# Reviewing a nanobody against a PepSY-like domain from Rikenellaceae

The target was a putative beta-lactamase-inhibitor-like, PepSY-like domain-containing protein from Rikenellaceae; the sequence may be one domain of it.

Target sequence: MVFATEGVKRNAMKKLFIFSLLLLSLSALANDGRPIGQEQLPATARQFIEKYYPNTVVTLARVEGMSIMHREYEVVLSDATRIEFRGNGEWQQVDSREPLPQGIVPREIASYVAERFPRERIVGIERDRYHYEVALESGAELQFDSRFRLTDIDD

The site centered on strand residues Leu60, Arg62, Glu74, Val76, Ala80 and Arg82, with Ser78 and Arg97 in nearby loops. It therefore offered a small greasy surface ringed by charges of both signs. The binder was a nanobody, numbered sequentially along the chain rather than by an antibody scheme.

Starting nanobody: QVQLQESGGGLVQAGGSLRLSCAASGTISGILLMGWYRQAPGKEREFVATISSAGIAGYADSVKGRFTISRDNAKNTVYLQMNSLKPEDTAVYYCAVLLDTRGGGRAFFDYWGQGTQVTVSS

Here is the predicted structure of the unmutated complex.
């Protein structure tokens, strides 16, 4: 049967467009970012790094956004983990080569992935107030609502 | 597209030194992070060292104090000076780069070299 291959391909392109819209809105606020020392990160962001990535070094930190209300921080760790923080220091996106530490991904989402994709680990997560998106080692992307219910799979 | 060319691997006696180099070429808009990973037979690829465009380096515990990573931004080249080599350092060493991409891309190294063999004999 050829239908599954075509359906997946079309879904991937559609979701890349949706992702591009989300990325475009974040990119519209960024211009190159101003380099900062890690001590200039919000306390919440520094605490997050200390809790979940205690054996890493912050190799790059940048602040983006012209206004305090839309300020964002990008951090790159020595293990190539990339974290984007909102202006208040709450994480917005975590991407890594390694599976994410326990406690970052909501337990309900982690359980769903463990059940339905037992050979895969979660290597990325992005959130806003209403949605979560997780990335698996295979490159598959799962979208959940704020109540942790699956709303989409882009495989 | 970025191409990575590694060099400097070889056979060395325990306690010896080697220097690895990796040059990045092609269409390069900016490189956030350059690094080295290694993979021994039968083991998973593991982190060795990284260095950012700001010159801040990070090391795996197993190599800290013995290995030094450095970077020439003008040449888009990363180096790994490996001193006091041990048999357990034997592996294929891979160069990797992370390009400056914003937001929703996955935080994987975007490009990898073909690897260079390092063999440390006792």
């Amino acid at each position: 049967m050829v239908f599954a291959t075509e359906g997946v391909k079309r879904n991937a392109m559609k979701k890349l467009f949706i992702f591009s819209l989300l990325l475009l809105s974040l990119s519209a606020l960024a211009n190159d970012g101003r380099p900062i020392g890690q001590e200039q990160l919000p306390a919440t962001a520094r605490q997050f790094i200390e809790k979940y990535y205690p054996n890493t070094v912050v190799t790059l930190a940048r602040v983006e956004g012209m206004s305090i209300m839309h300020r964002e921080y990008e951090v790159v760790l020595s293990d190539a983990t990339r974290i984007e923080f909102r202006g208040n220091g709450e994480w917005q996106q975590v991407d890594s080569r390694e599976p994410l530490p326990q406690g970052i991904v909501p337990r309900e989402i982690a359980s769903y992935v463990a059940e339905r994709f037992p050979r895969e680990r979660i290597v990325g997560i992005e959130r806003d107030r209403y949605h979560y998106e997780v990335a698996l080692e295979s490159g598959a992307e799962l979208q959940f609502d704020s109540r942790f219910r699956l709303t989409d799979i882009d495989d | 597209q970025v191409q990575l060319q590694e060099s400097g691997g070889g056979l060395v006696q325990a306690g010896g030194s080697l220097r690895l180099s990796c040059a990045a070429s092609g269409t390069i808009s900016g490189i956030l992070l350059m690094g080295w990973y290694r993979q021994a037979p039968g083991k998973e690829r593991e982190f060795v060292a990284t260095i950012s465009s700001a010159g801040i380096a990070g090391y795996a515990d197993s190599v800290k104090g013995r290995f030094t990573i450095s970077r020439d931004n003008a040449k888009n080249t990363v180096y790994l000076q490996m001193n006091s080599l041990k048999p357990e350092d034997t592996a294929v060493y891979y160069c990797a780069v992370l390009l400056d991409t914003r937001g929703g891309g996955r935080a994987f190294f975007d490009y990898w070299g073909q690897g260079t063999q390092v063999t440390v004999s006792s």

In the starting model, binder Leu33 in CDR1 rested on target Val76 and Ala80, while Thr50 in CDR2 sat at Ser78. CDR3 supplied charged contacts through Asp100 and Arg106. Structures and rankings alike were computed, not measured, so every outcome below is a prediction about binding. This starting nanobody was the first working design.

## Ala57→Leu + Thr101→Leu

Ala57, in CDR2, only grazed target Val57. Thr101, in CDR3, hydrogen-bonded to target Arg82. With both changed to leucine, the candidate probably ranked worse, and the working design stayed as it was. The new complex was predicted too uncertainly for its contacts to be read. One plausible factor is that leucine cannot replace threonine's hydrogen bond to Arg82, but the pair was not separated.

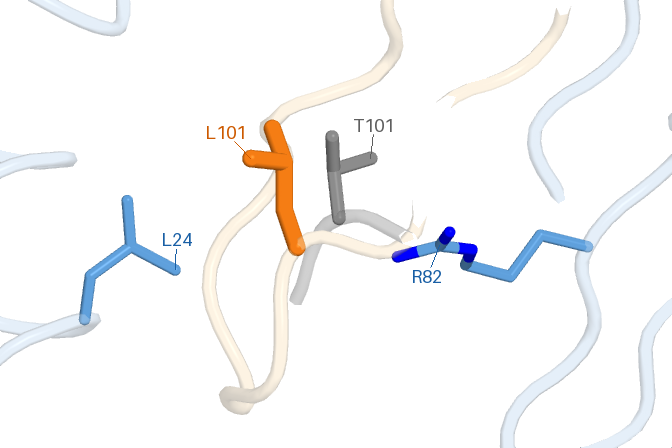
Thr101→Leu near target Leu24 and Arg82, with the old side chain gray, the new one orange and the target's residues blue. Throughout, dashed lines are the polar contacts of just the one model drawn; the discussion ignores those that don't recur across predictions.

## Ala107→Gly

Ala107 lay in CDR3, with slight contact to target Arg82 and Asp95. Trimming it to glycine left the ranking about level, so the substitution was not carried forward. Gly107 kept only a faint contact with Arg82. The pose shifted: binder Tyr37 gained a hydrogen bond to the backbone of Ser78, while Leu33 lost its packing and Thr50 its hydrogen bond. These exchanges may roughly have offset one another.

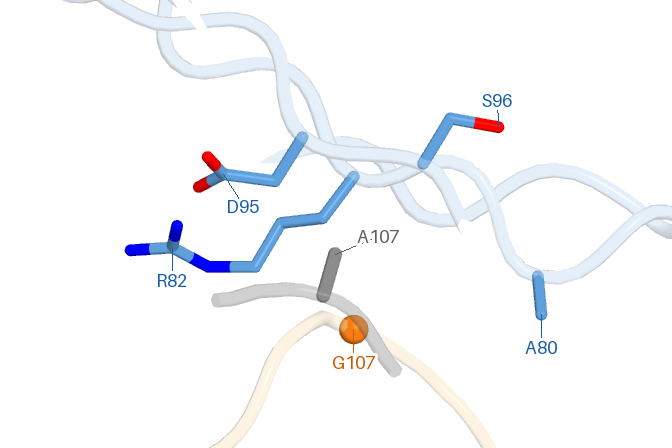
Ala107→Gly, with target Ala80, Arg82, Asp95 and Ser96.

## Arg102→Asn

Arg102, further along CDR3, hovered near target Asp32 and Glu84 without a firm contact to either. Asparagine made little difference to the ranking, and the working design was retained. In a shifted pose, Asn102 came only lightly near Leu22. The arginine had no firm contact to lose, which may be why removing its charge cost so little.

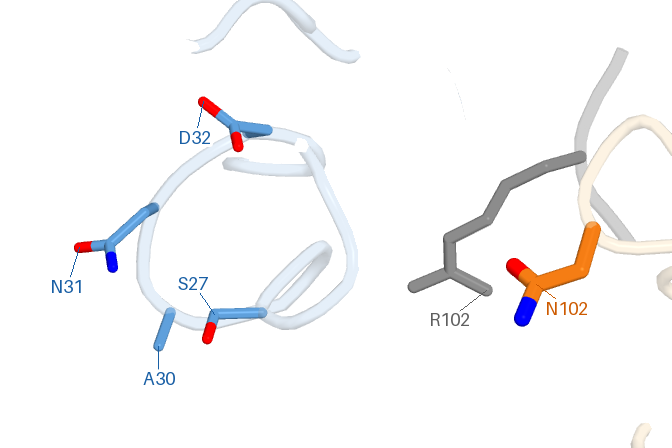
Arg102→Asn, with target Ser27, Ala30, Asn31 and Asp32.

## Thr50→Met

Thr50 sat in CDR2, where its side chain hydrogen-bonded to the backbone of target Ser78 and packed against that residue. The methionine candidate ranked worse and was set aside. Its predicted placement was not reliable enough to show what replaced those contacts. Methionine is longer than threonine and lacks its hydroxyl, so it was probably a poor substitute in this spot.

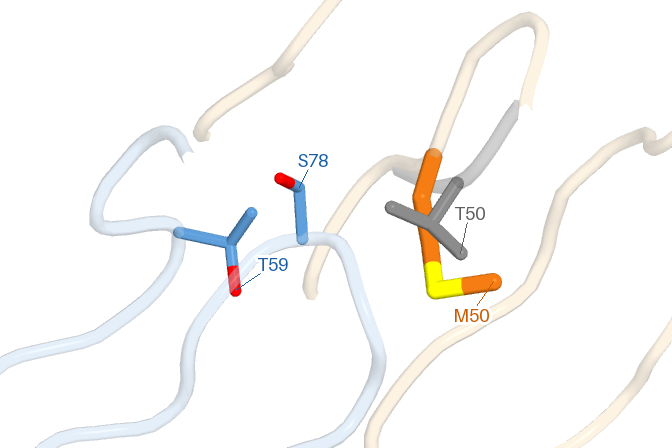
Thr50→Met, with target Thr59 and Ser78.

## Ala57→Phe + Arg106→Ser

Here Ala57, still only brushing target Val57, became phenylalanine. In CDR3, Arg106 became serine; the arginine had formed salt bridges with target Asp95 and Glu141 and packed on Ala135. This candidate also ranked worse, leaving the working design in place. No dependable new contacts could be read. Serine carries no charge to pair with those acids, a likely handicap, although phenylalanine may have contributed.

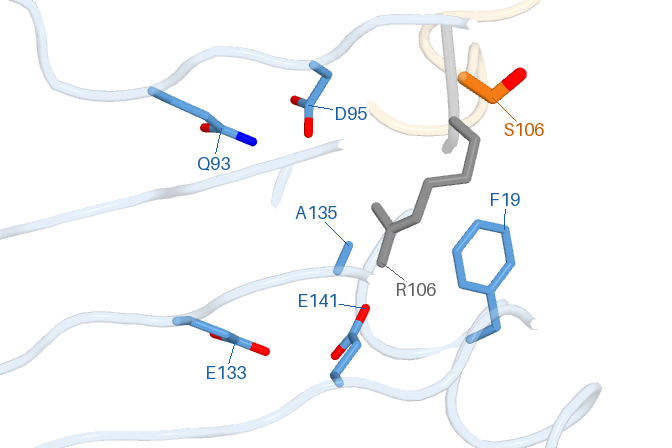
Arg106→Ser, with target Phe19, Gln93, Asp95, Glu133, Ala135 and Glu141.

## Thr50→Tyr + Gly103→Glu

Thr50 again held the backbone of target Ser78, while Gly103, in CDR3, had no steady target contact. Changing them to tyrosine and glutamate produced a candidate that ranked far worse, so neither substitution was kept. The model gave no trustworthy view of the new side chains. Tyrosine keeps a hydroxyl but is much bulkier than threonine, so size may have been the problem at position 50; the share due to Glu103 is unknown.

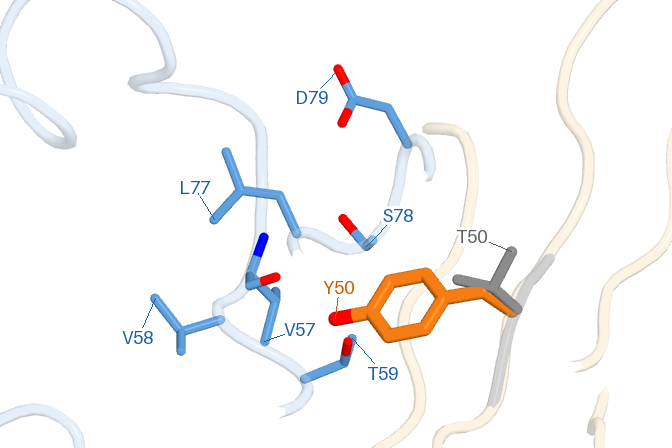
Thr50→Tyr, laid onto the earlier design's pose, with target Val57, Val58, Thr59, Leu77, Ser78 and Asp79.

## Thr50→Lys + Gly103→Lys

The same two positions were tested with lysine, replacing the threonine at Ser78 and the glycine that touched nothing firmly. Again the ranking fell far below that of the working design, which remained unchanged. The interface was too poorly defined to assign contacts. Lysine is long and charged where threonine was compact, a plausible cost at position 50, but Lys103 cannot be excluded as a cause.

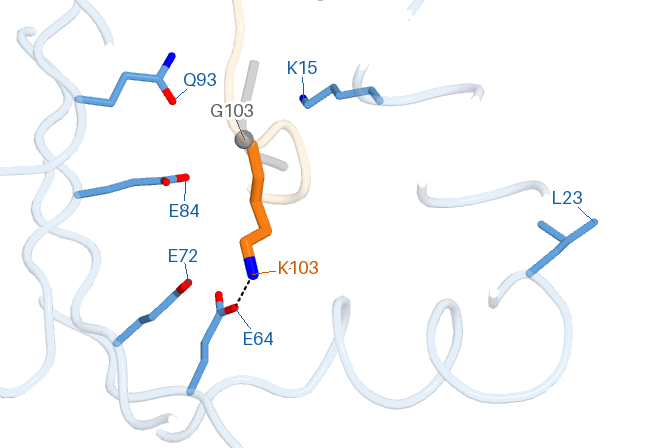
Gly103→Lys, with target Lys15, Leu23, Glu64, Glu72, Glu84 and Gln93.

## Leu33→Asn + Arg102→Asp

Leu33, in CDR1, packed on target Val76 and Ala80. Arg102 remained loosely placed near Asp32 and Glu84. The candidate with asparagine and aspartate at these positions ranked worse, and the working design carried on without them. Its contacts could not be assigned confidently. Polar asparagine suits a greasy patch less well than leucine, which may explain part of the loss; a negative charge at 102 was tested only in this company.

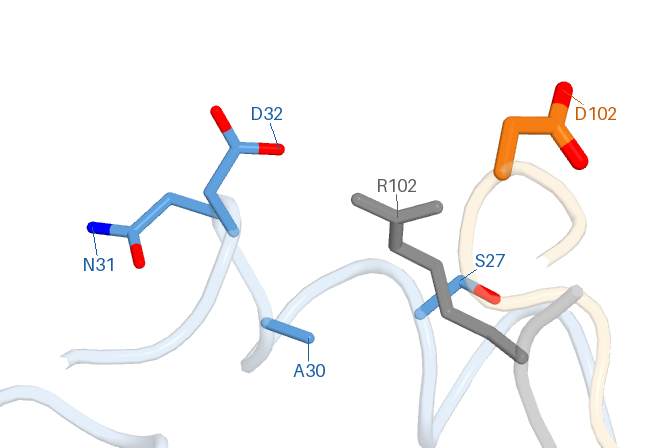
Arg102→Asp, laid onto the earlier design's pose, with target Ser27, Ala30, Asn31 and Asp32.

## Leu32→Val + Asp100→Pro

Leu32, in CDR1, lightly touched target Leu60, Arg62, Glu74, Val76 and Arg82. Asp100, in CDR3, formed a salt bridge with Arg62, though it also lay near the like-charged Glu74. Valine and proline together ranked worse, so both original residues stayed. The resulting pose was unclear. Proline cannot supply the charge that paired with Arg62, which makes it the likelier liability, but the two changes were not tested apart.

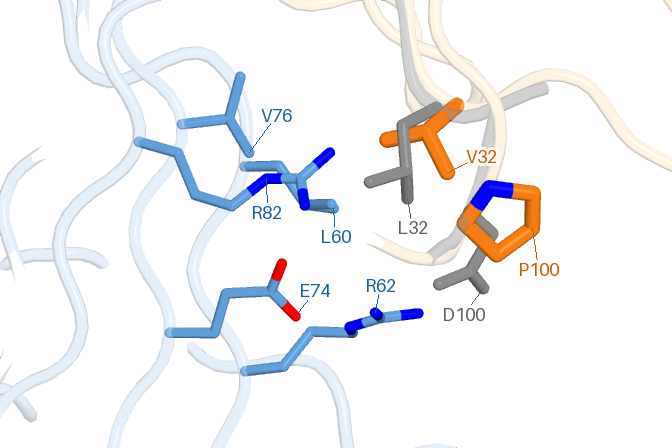
Leu32→Val and Asp100→Pro, laid onto the earlier design's pose, with target Leu60, Arg62, Glu74, Val76 and Arg82.

## Leu33→Phe + Leu98→Trp

Leu33 still packed on target Val76 and Ala80, and Leu98, in CDR3, lay loosely against Val76. Both were exchanged for larger aromatic residues. The candidate ranked worse than the working design and was not adopted. No settled set of new contacts emerged. Extra bulk may have crowded this small greasy patch, but the result does not show which aromatic mattered.

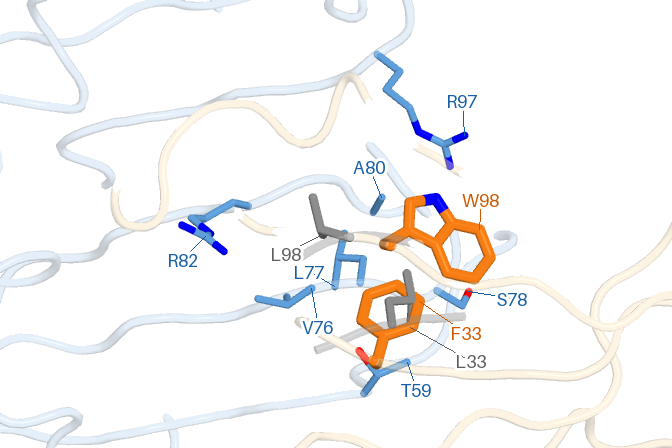
Leu33→Phe and Leu98→Trp, with target Thr59, Val76, Leu77, Ser78, Ala80, Arg82 and Arg97.

## Arg102→His + Gly104→Arg

Arg102 had only loose contact with target Asp32 and Glu84, and Gly104, two residues along CDR3, had no steady contact. With histidine and arginine there, the candidate ranked better, and both substitutions entered the working design. His102 formed a hydrogen bond to Asp32, while Arg104 still lacked a steady partner. The pose shifted and binder Phe47 lost its packing on Ser78. The polar match between His102 and Asp32 may have helped, but Arg104 was never isolated.

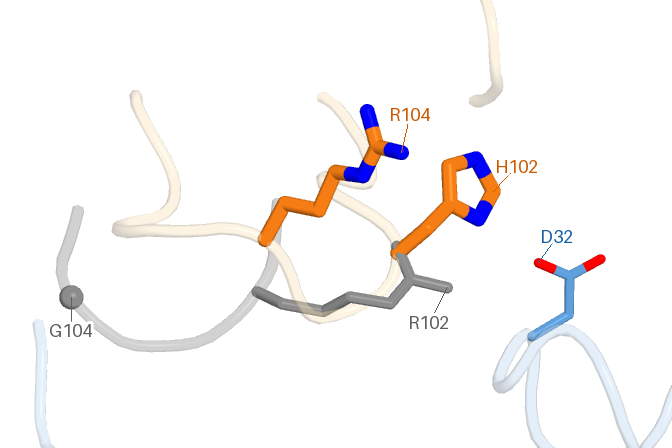
Arg102→His and Gly104→Arg, with the old binder laid onto the new pose and target Asp32 drawn.

## Ser52→Asp + Arg106→Lys

In the updated working design, Ser52 of CDR2 packed on target Thr59 and hydrogen-bonded to its backbone. Arg106 bridged to Asp95 and Glu141, hydrogen-bonded to the backbone of Glu133, and packed on Asp95 and Ala135. Aspartate and lysine at these sites ranked worse, and neither was kept. The binder adopted a different pose, with Asp52 packing on Leu60 and Lys106 finding no steady contact. Lysine keeps the positive charge, so charge alone apparently did not preserve arginine's role.

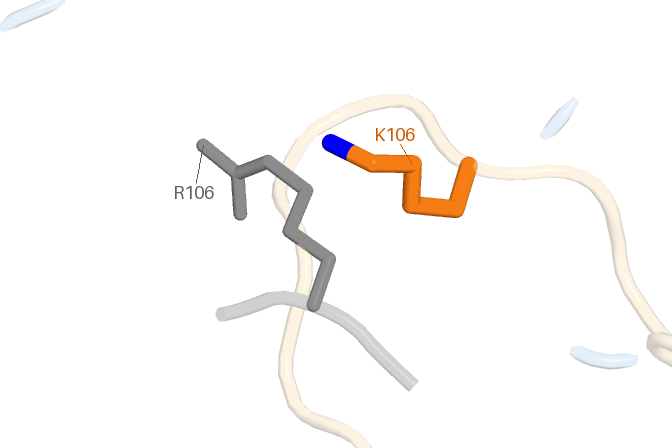
Arg106→Lys, with the old binder laid onto the new pose; no target residue was close enough to be drawn.

## Ile28→Tyr + Ser53→Asp

Ile28, in CDR1, made no steady target contact, and Ser53, in CDR2, only skimmed target Leu60. Changed to tyrosine and aspartate, they gave a candidate that ranked worse and was dropped. Tyr28 gained nothing steady, and Asp53 still skimmed Leu60. Elsewhere, binder Phe47 packed on Ser78 and Arg106 gained a salt bridge with Glu126. The visible contacts do not explain the lower ranking.

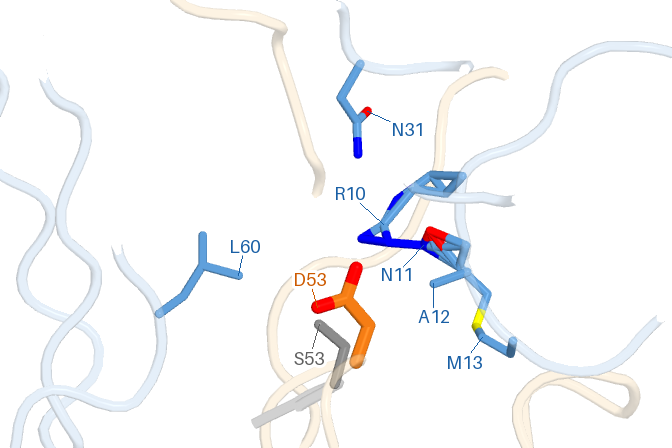
Ser53→Asp, with target Arg10, Asn11, Ala12, Met13, Asn31 and Leu60.

## Asp100→Asn + Thr101→Phe

Asp100 held its salt bridge with target Arg62, close to the unfavorable charge of Glu74, while neighboring Thr101 lay lightly against Arg82. Asparagine and phenylalanine sent the ranking far below the working design, which was left untouched. Asn100 only grazed Arg62, and Phe101 made no steady contact. Binder Leu33, Arg106 and Phe109 also lost packing, though Phe47 gained some on Ser78. Losing the charge that paired with Arg62 was a likely part of the cost.

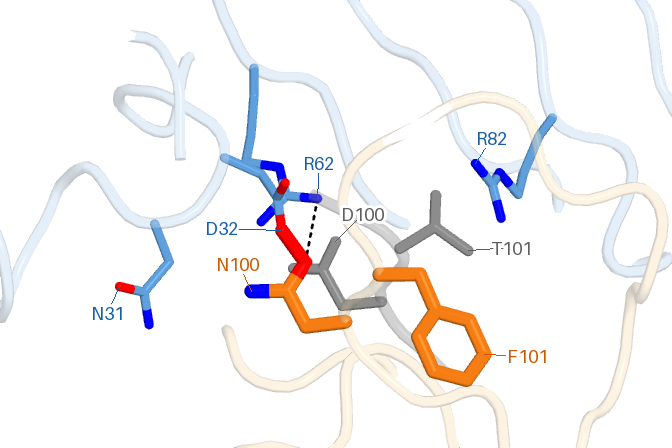
Asp100→Asn and Thr101→Phe, with target Asn31, Asp32, Arg62 and Arg82.

## Thr101→Gln

This candidate changed Thr101 alone, again starting from its light contact with target Arg82. Glutamine ranked worse, so threonine stayed. The binder settled into a different pose, and Gln101 had no steady target contact. Glutamine is polar but longer than threonine, so polarity by itself was evidently not enough; the extra length may have fitted poorly.

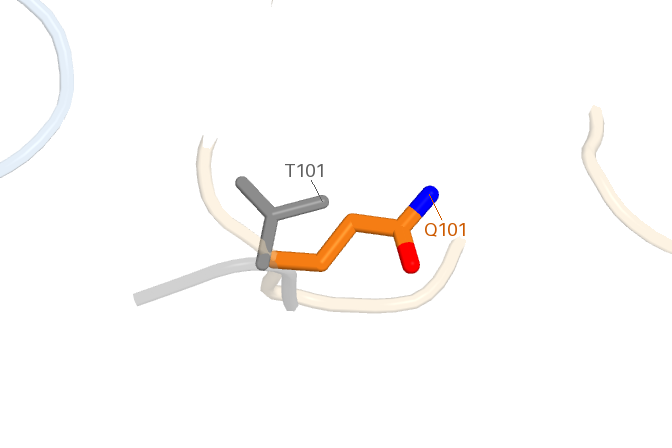
Thr101→Gln, with the old binder laid onto the new pose; no target residue was close enough to be drawn.

## Leu32→Val + Phe109→Arg

In the working design, Leu32 packed on target Val76, and Phe109, late in CDR3, packed on Ala80 and Arg97. The valine and arginine candidate ranked better and became the working design. Val32 now packed on Leu60, while Arg109 had no steady contact. In the shifted pose, binder Leu33 moved onto Thr59, Tyr37 hydrogen-bonded to the backbone of Asp79, and Glu44 formed a salt bridge with Arg121. Some earlier contacts disappeared, including Ser52's hydrogen bond. The new Glu44–Arg121 charge pair may have helped, but neither substitution can be credited alone.

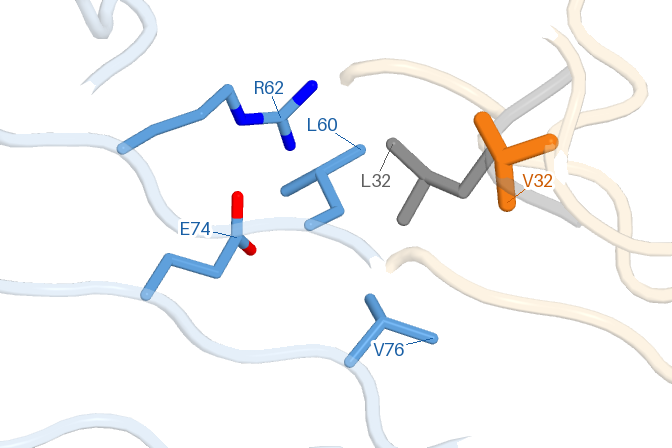
Leu32→Val, with target Leu60, Arg62, Glu74 and Val76.

## Ala57→Ile

Ala57, at the end of CDR2, still made only slight contact with target Val57. Isoleucine, tested alone, ranked better and was carried into the working design. Ile57 had the same slight contact, and no other listed contact changed. A larger greasy side chain near Val57 might have helped a little, but the contacts do not really account for the gain.

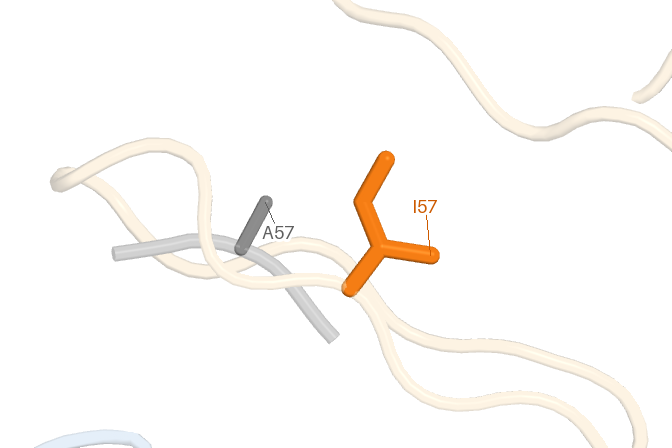
Ala57→Ile; no target residue was close enough to be drawn.

## Phe108→Tyr + Asp110→Glu

Both positions lay in CDR3. Phe108 packed on target Glu74, Val76 and Arg82; Asp110 made salt bridges with Arg82 and Arg97 and packed on Arg97. The tyrosine and glutamate candidate ranked far worse, and the working design kept its original pair. Surprisingly, both new residues retained those same contacts, although the pose shifted. The contact pattern therefore does not explain the large drop, nor does it show which substitution caused it.

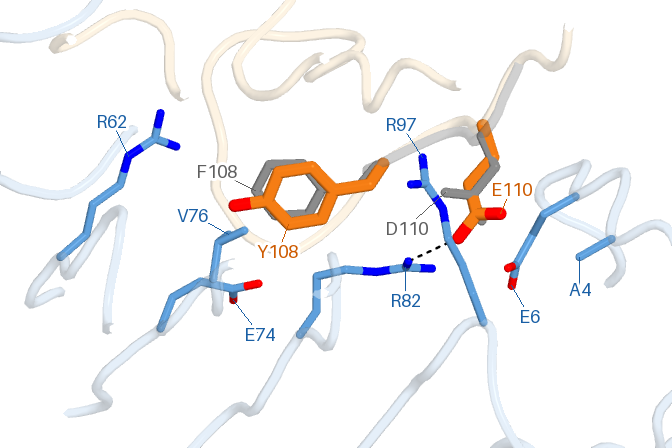
Phe108→Tyr and Asp110→Glu, with the old binder laid onto the new pose and target Ala4, Glu6, Arg62, Glu74, Val76, Arg82 and Arg97 drawn.

## The resulting design

The best design was the working design carrying Leu32→Val, Ala57→Ile, Arg102→His, Gly104→Arg and Phe109→Arg. It ranked far better than the starting nanobody, with a confidently predicted interface.

Final nanobody: QVQLQESGGGLVQAGGSLRLSCAASGTISGIVLMGWYRQAPGKEREFVATISSAGIIGYADSVKGRFTISRDNAKNTVYLQMNSLKPEDTAVYYCAVLLDTHGRGRAFRDYWGQGTQVTVSS

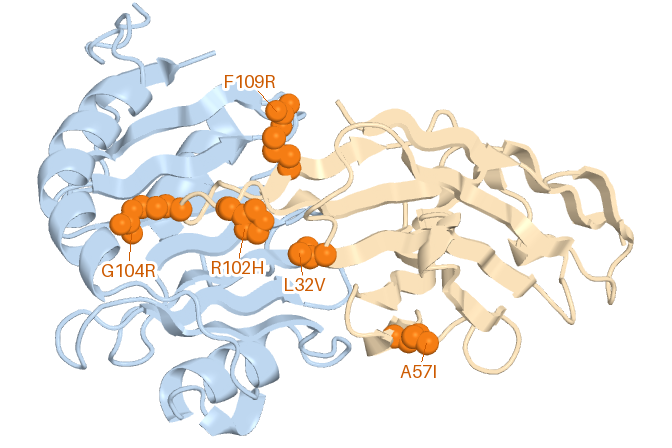
The whole final complex, with the target pale blue, the binder pale orange and the side chains that differ from the start shown as orange spheres.

## What this target wants from a binder

The predictions favored a compact, greasy center. Val32 and Leu33 packed around target Leu60, Thr59 and Ala80, while Leu98 and Phe108 covered Val76 and Arg82. Asparagine or phenylalanine at 33 appeared only in losing pairs, so keeping leucine was the safer choice.

At position 50, they favored small, polar threonine against Ser78. Methionine alone ranked worse, and the tyrosine and lysine pairs fell much further. Position 101 also favored threonine: glutamine failed alone, and leucine and phenylalanine did no better in company.

Charge had to match its surroundings. The final model paired Asp100 with target Arg62, Asp110 with Arg82 and Arg97, Arg106 with Glu126 and Glu133, and Glu44 with Arg121. Replacements at 100, 106 and 110 all ranked worse, but always alongside another change. Even the conservative swaps at 106 and 110 offered no safe shortcut.

Around the edge, isoleucine at 57 had the clearest support, having been tested alone. Histidine at 102, arginine at 104 and arginine at 109 came only in successful pairs, so their separate value remains open. In the final model, Arg104 hydrogen-bonded to Ser27. Charged residues at 103 were best avoided, with the caution that position 50 changed each time.